Side-chain replacements in a minibinder against an isochorismatase-like protein

The target is an isochorismatase-like domain-containing protein from leotiomyceta.

Target sequence: MASFATSNTALILLDIQKGIMMGNFPDKTPAYISQASKLLEAVRSANKSSNKPPITIVHVKVAFRAGRPELNPTSNMGERLKNVPANVFVEGDQSVALFDELTIPPKADGADSGQDEVFVTKRRVSALSGTDLATILRGRGVGHLVLCGVATAGAVLSTVREAADLDYKLTVLKDLCLDKDEDVHKLLIEKVFPMQAEVLETDDWVARGFA

Starting binder sequence: MSEEERRKEKFEALEKTYKESQEAVRKLKEAVEEAERAGASEEEIKELRRLVSEVEDYLLMLIAIAVMPDVFPYIT

The two are predicted to dock like this:
Amino acid sequence: MASFATSNTALILLDIQKGIMMGNFPDKTPAYISQASKLLEAVRSANKSSNKPPITIVHVKVAFRAGRPELNPTSNMGERLKNVPANVFVEGDQSVALFDELTIPPKADGADSGQDEVFVTKRRVSALSGTDLATILRGRGVGHLVLCGVATAGAVLSTVREAADLDYKLTVLKDLCLDKDEDVHKLLIEKVFPMQAEVLETDDWVARGFA
Amino acid sequence: MSEEERRKEKFEALEKTYKESQEAVRKLKEAVEEAERAGASEEEIKELRRLVSEVEDYLLMLIAIAVMPDVFPYIT
Repeated sequence: MASFATSNTALILLDIQKGIMMGNFPDKTPAYISQASKLLEAVRSANKSSNKPPITIVHVKVAFRAGRPELNPTSNMGERLKNVPANVFVEGDQSVALFDELTIPPKADGADSGQDEVFVTKRRVSALSGTDLATILRGRGVGHLVLCGVATAGAVLSTVREAADLDYKLTVLKDLCLDKDEDVHKLLIEKVFPMQAEVLETDDWVARGFA
Repeated sequence: MSEEERRKEKFEALEKTYKESQEAVRKLKEAVEEAERAGASEEEIKELRRLVSEVEDYLLMLIAIAVMPDVFPYIT
């Protein structure tokens, strides 16, 4: 029924949450949030003024239920996380909170541009693994994913690899991807991601009309 | 001592401090709510909320910097 030749676009922001950003990138966080906020302002403005189908904005965070029952304690992730302080990465904790600069508060008059914005919680590295993201994307006719966030070698890489195998058109916004290891980041941006995605500066994506 | 035991001891030492920090932030938020009900101006409340949010972020950053080296590549 739906045609992927004319499919819609989603902008997916990966793990831009206070615990991860402030714990790993404290010096880069203000500039990163400023640039991400500027991008979101441009996308939201275009969504309101354009006759084209709106770009779906997806805010992805990693979080667990209290007690982290989703973890397998024998997995690599589970081994590393099983003894972190009890509320870290638990839903409702400040460590999983998104930045107010990036989210739109509900409007008092009931007008809600949030129809184009959705929130997804993941419990693994890929945004598609064990989440309702694929259902959301299918329901909105999305066939093009534009990815940014943290970490280049983590959620970004895993989501690129899984989404490519699901036949999404992919764009990576390289200047809105962060990682602690600059050499790994550069290698992924320059040599790995181009095999499955178009890799762009954020401003170039905006200048081409979000295509 | 194994790497796992070292991580566990580090995190146990941080657990109490993080809980106390979160409780302190909760009390600060309650105090701002009380000031609002007591008639503090909208400008005063906005500034107080901004300052409490900054305190919350700094307290989070202390725990997050200590935790993230052990977990970052496995979760994000």

All structures and binding effects here come from computation, and none has been measured.

What happens when the starting design, our baseline, takes the replacement Y18M in its first helix? Result: predicted affinity falls. The binder's Tyr18 rests against target Val88 and Asp93 and hydrogen-bonds to the aspartate. Methionine reaches target Pro85 and Val88 but has no hydroxyl to offer Asp93, which probably accounts for the loss.

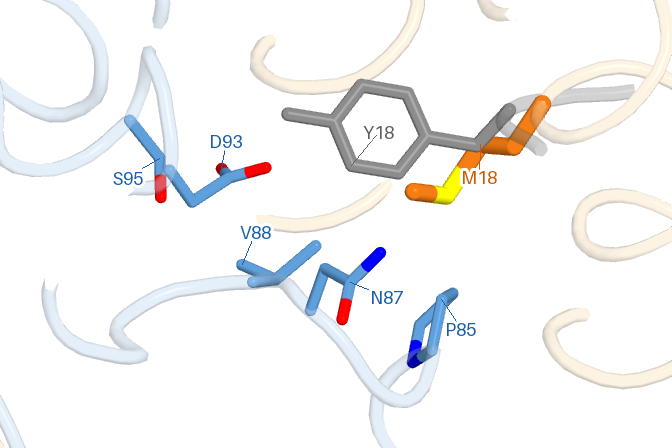
Y18M near target Pro85, Val88 and Asp93, with the old side chain gray, the new one orange and target residues blue. Each close-up shows one of several predicted models, with close polar atoms joined by dashes; the text goes by what most predictions agree on, which may be fewer bonds.

How does D57E, in the second helix, compare? Result: the candidate comes out behind in the prediction. Binder Asp57 lies against target Lys18 and Met22, forming a salt bridge with the lysine and a hydrogen bond with target Gln94. The longer glutamate keeps the bridge but gives up the hydrogen bond and the snug fit against Lys18, so reach seems to matter as well as charge.

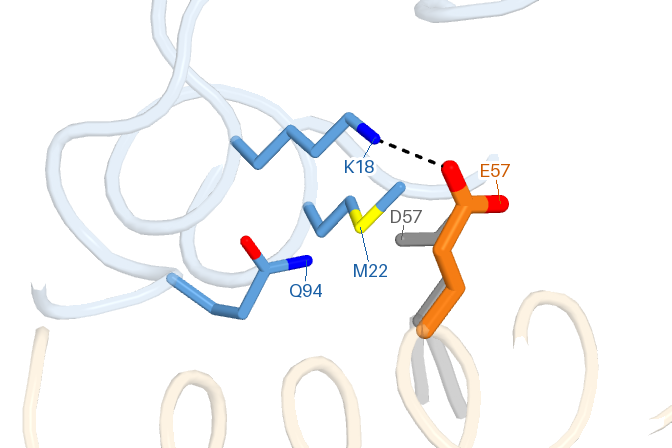
D57E with target Lys18, Met22 and Gln94.

What does Q22F do in the first helix? Result: the modelled interface deteriorates. Binder Gln22 hydrogen-bonds to target Asn87 and Asp93. Phenylalanine cannot, and leans on target Gln94 instead, while binder Asp57 loses its bond to that residue. A ring appears poorly suited to this polar patch.

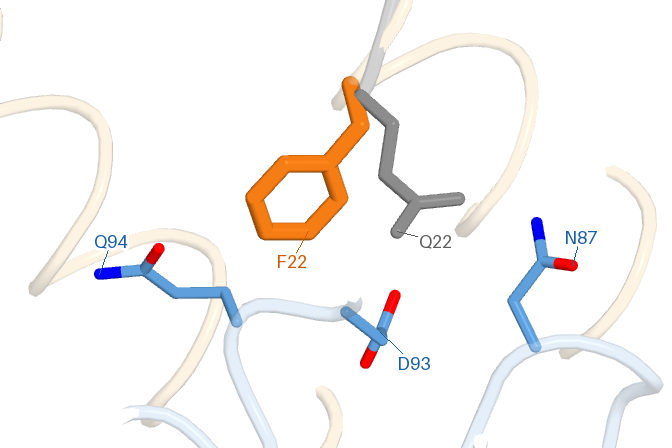
Q22F with target Asn87, Asp93 and Gln94.

What about V67I in the second helix? Result: predicted affinity rises. Valine touches target Val84 and Pro85, whereas isoleucine holds steadily only to Pro85. An extra carbon may fill this nonpolar spot better, but the contacts do not explain the gain. V67I joins the baseline.

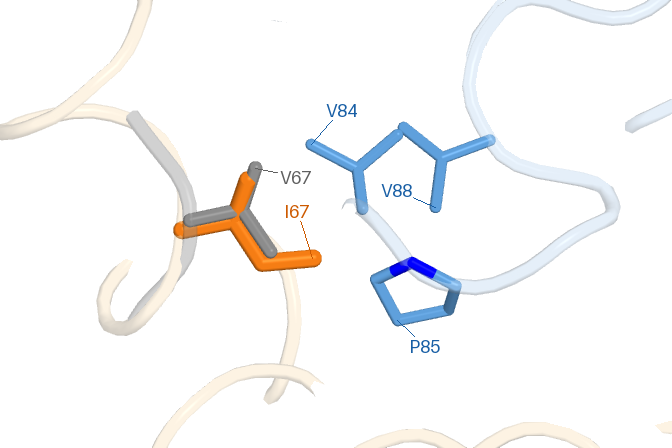
V67I with target Val84, Pro85 and Val88.

How does the binder respond to Y18K? Result: predicted affinity falls sharply. In this baseline, binder Tyr18 covers target Pro85, Asn87, Val88 and Asp93. Lysine only hydrogen-bonds to Asn87, forming no salt bridge with Asp93, and binder Glu15 loses its hold on target Pro85 and Ala86. As with methionine, a flexible chain seems a poor substitute for the ring and its hydroxyl.

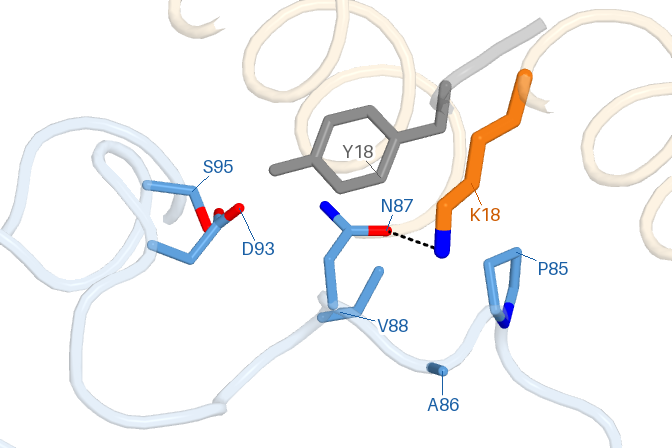
Y18K with target Pro85, Asn87, Val88 and Asp93.

What follows from F72Y, late in the second helix? Result: predicted affinity is essentially unchanged. Either ring sits among target Asn24, Phe25, Ala151 and Lys180. Tyrosine adds hydrogen bonds to target Asp179 and the Lys180 backbone, perhaps only repaying the cost of taking its hydroxyl out of water. The baseline keeps Phe72.

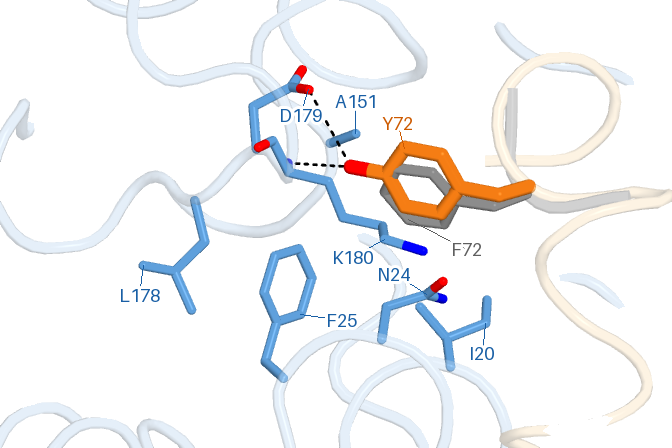
F72Y with target Asn24, Phe25, Ala151, Asp179 and Lys180.

What is the effect of T76S at the binder's C-terminus? Result: the prediction comes out about level. Serine retains threonine's hydrogen bonds to target Asp15 and to the backbone of Val150, Ala151 and Ala155. It loses the packing against Asp15 and Ile20, suggesting that the methyl group contributes little. Thr76 stays.

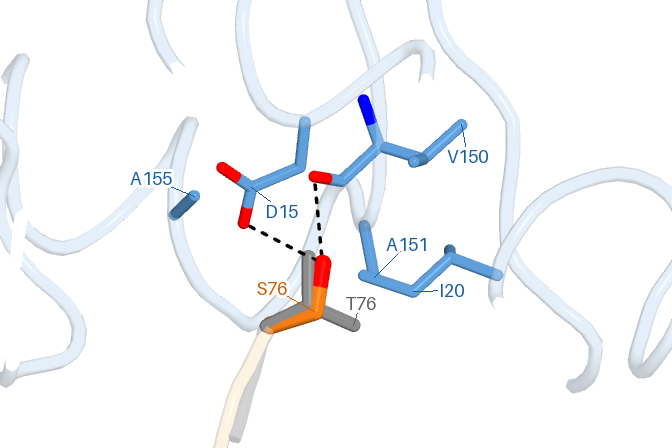
T76S with target Asp15, Ile20, Val150, Ala151 and Ala155.

How does I65A fare in the second helix? Result: the modelled interface is about as good as before. Binder Ile65 rests on target Gly23, which alanine hardly reaches, so that contact seems dispensable. The baseline does not change.

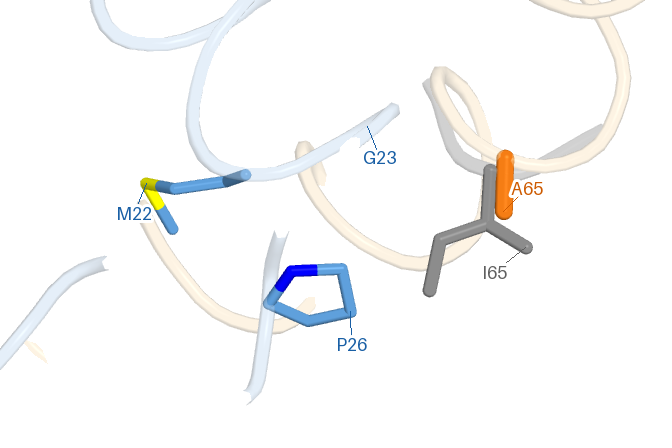
I65A with target Met22, Gly23 and Pro26.

What comes of K8Q+P69F, one replacement in each helix? Result: the pair is computed to be unfavorable. Binder Lys8 only grazes target Asn83, and Gln8, Pro69 and Phe69 have no lasting contact with the target. Binder Gln22 loses its bond to target Asn87, but that also happens with the neutral F72Y, so the contacts leave the decline unexplained.

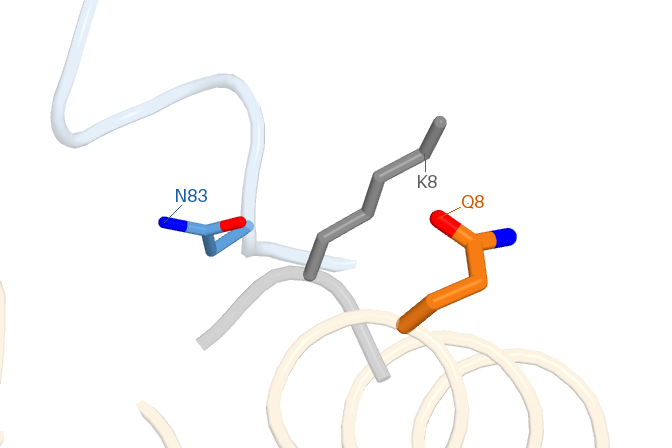
K8Q with target Asn83.

And Y74D+T76N, near the binder's tail? Result: predicted affinity is lower. Binder Tyr74 lies against target Asn76 and Arg80 and hydrogen-bonds to the arginine; aspartate makes a salt bridge there and also touches target Met77. At binder position 76, asparagine keeps the backbone bonds to target Ala151 and Ala155 but loses threonine's bonds to Asp15 and Val150. Either the lost ring or the lost hydroxyl at the terminus could be responsible.

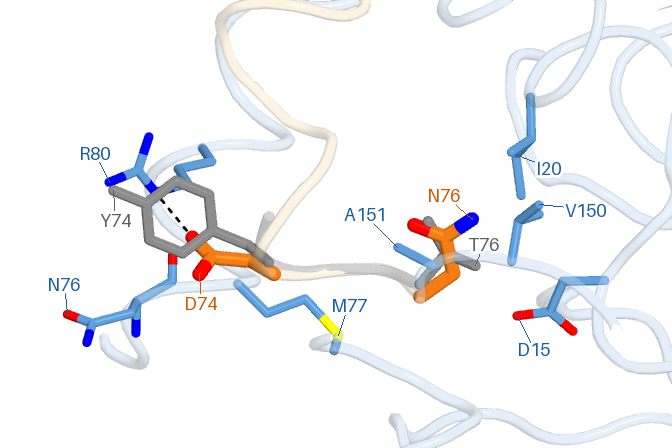
Y74D+T76N with target Asp15, Asn76, Met77, Arg80 and Val150.

Where does D57V leave the binder? Result: this candidate is far behind in the prediction. Valine forms neither the salt bridge to target Lys18 nor the hydrogen bond to Gln94, and merely brushes Met22 and Gln94. Since glutamate keeps the bridge and costs less, the negative charge is probably the larger part of what aspartate provides.

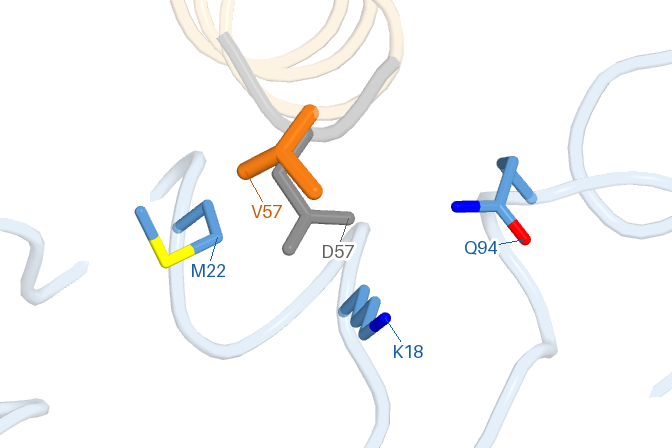
D57V with target Lys18, Met22 and Gln94.

What does F72L bring? Result: the modelled interface deteriorates. Leucine still meets target Asn24 and Lys180 but no longer reaches Phe25 or Ala151. Tyrosine keeps those contacts without penalty, so this site appears to need the breadth of an aromatic ring.

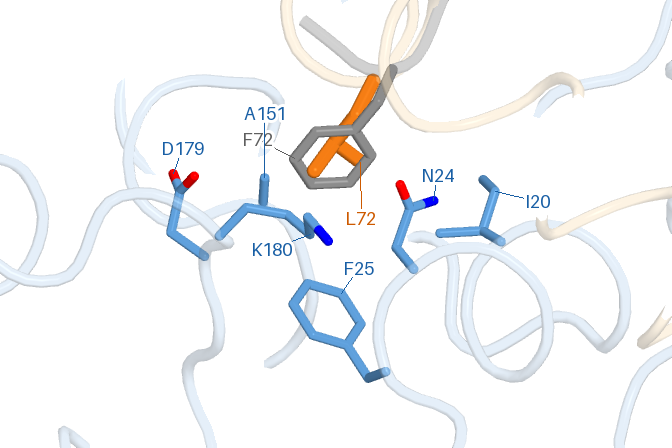
F72L with target Asn24, Phe25, Ala151 and Lys180.

How does L14F+Y18L play out in the first helix? Result: predicted affinity is much lower. Binder Leu14 only skims target Pro85, but Tyr18 is well engaged, and neither new side chain holds on to the target. Binder Glu15 also lets go of target Pro85 and Ala86. This fits the other losses of Tyr18, though Phe14 may share the blame.

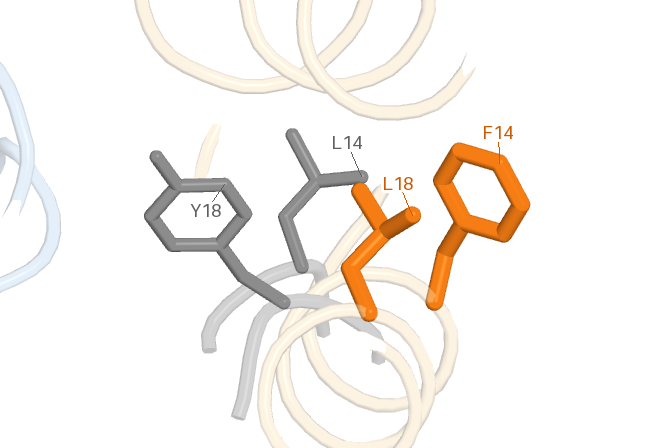
L14F+Y18L, with the old binder laid onto the new pose and no target residue near enough to draw.

What happens with D57M+M68L in the second helix? Result: the combination is computed to be strongly unfavorable. The candidate cannot be placed on the target with confidence, so its contacts are unknown. It removes the charge that pairs with target Lys18 and alters binder Met68, which lies on target Gly23, Asn24 and Phe89. The valine result makes the missing charge a plausible cause, but M68L is never tested alone.

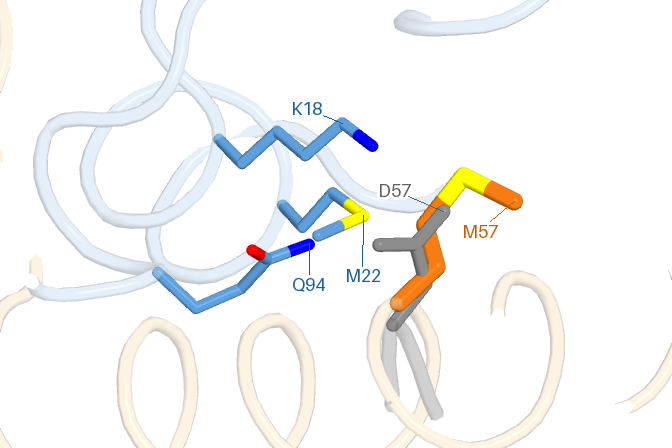
D57M with target Lys18, Met22 and Gln94, the variant laid onto the earlier design's pose.

What about S53K+A64M in the same helix? Result: the modelled interface improves. Binder Ser53 scarcely meets target Lys18; lysine sits near that like charge but forms a salt bridge with target Asp100. Binder Ala64 touches only target Gly19, while methionine extends to Val88, Phe89 and Ser95, apparently filling spare, largely nonpolar space. Either replacement or both could supply the gain, and both enter the baseline.

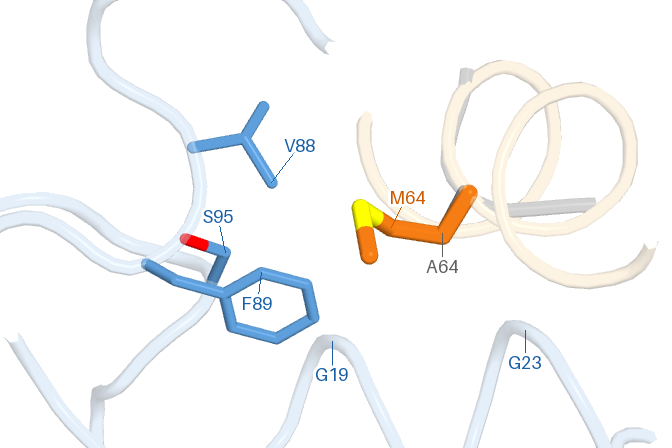
A64M with target Gly19, Val88, Phe89 and Ser95.

How does E15D compare, back in the first helix? Result: the candidate comes out ahead in the prediction. Both acids rest on target Pro85 and hydrogen-bond to the Ala86 backbone. Nearby, binder Tyr18 shifts from target Pro85 toward Asn87, and binder Gln22 regains a bond to Asn87 that the preceding baseline lacks. The shorter side chain may seat the helix better against this loop. E15D is carried forward.

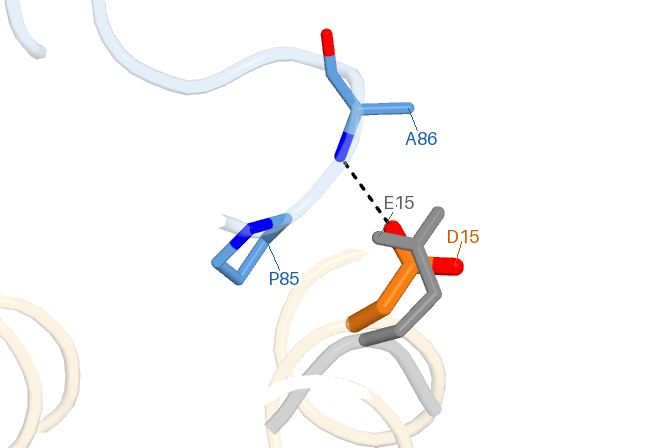
E15D with target Pro85 and Ala86.

What does L60V do in the second helix? Result: predicted affinity falls. Binder Leu60 spans target Lys18, Met22, Gln94 and Ser95, but valine reaches only the latter pair, and binder Lys53 loses its salt bridge to target Asp100. Valine is probably too short to cover this surface, and Leu60 stays.

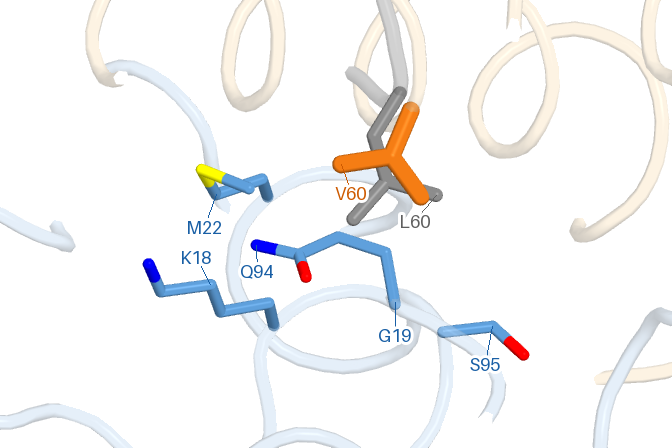
L60V with target Lys18, Met22, Gln94 and Ser95.

The best design overall carries E15D+S53K+A64M+V67I. It has a confidently modelled interface, and its predicted affinity is much higher than that of the starting binder.

Final binder sequence: MSEEERRKEKFEALDKTYKESQEAVRKLKEAVEEAERAGASEEEIKELRRLVKEVEDYLLMLIMIAIMPDVFPYIT

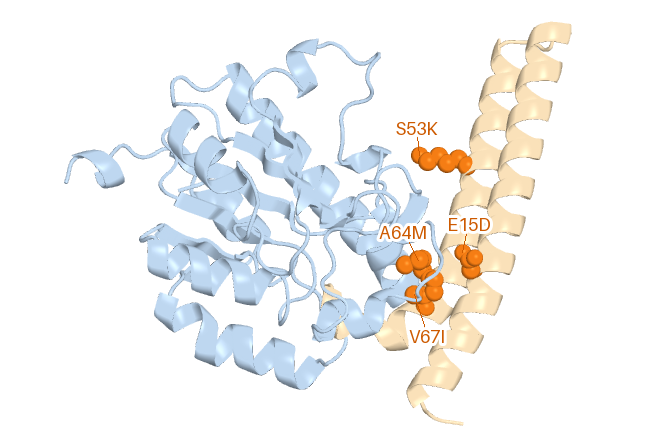
The final complex, with the target pale blue, the binder pale orange and the side chains that differ from the start as orange spheres.

So what does this target want from a binder? Along the first helix, the predictions favor side chains that hydrogen-bond to the target's loop from Pro85 to Asp93: aspartate at binder position 15, tyrosine at 18 and glutamine at 22. Along the second, they favor aspartate at 57 facing target Lys18, leucine at 60, isoleucine at 67 and an aromatic ring at 72 beside target Phe25. Lysine at 53 and methionine at 64 are favored as a pair. At the tail, threonine or serine at 76 supplies hydrogen bonds to the target, while position 65 tolerates a small side chain.

The predictions weigh most heavily against giving up the binder's Tyr18 or the charge of its Asp57. They also disfavor lengthening that aspartate, putting phenylalanine at 22, and shrinking the side chains at 60 or 72. An added hydrogen bond or salt bridge does not by itself ensure higher predicted affinity.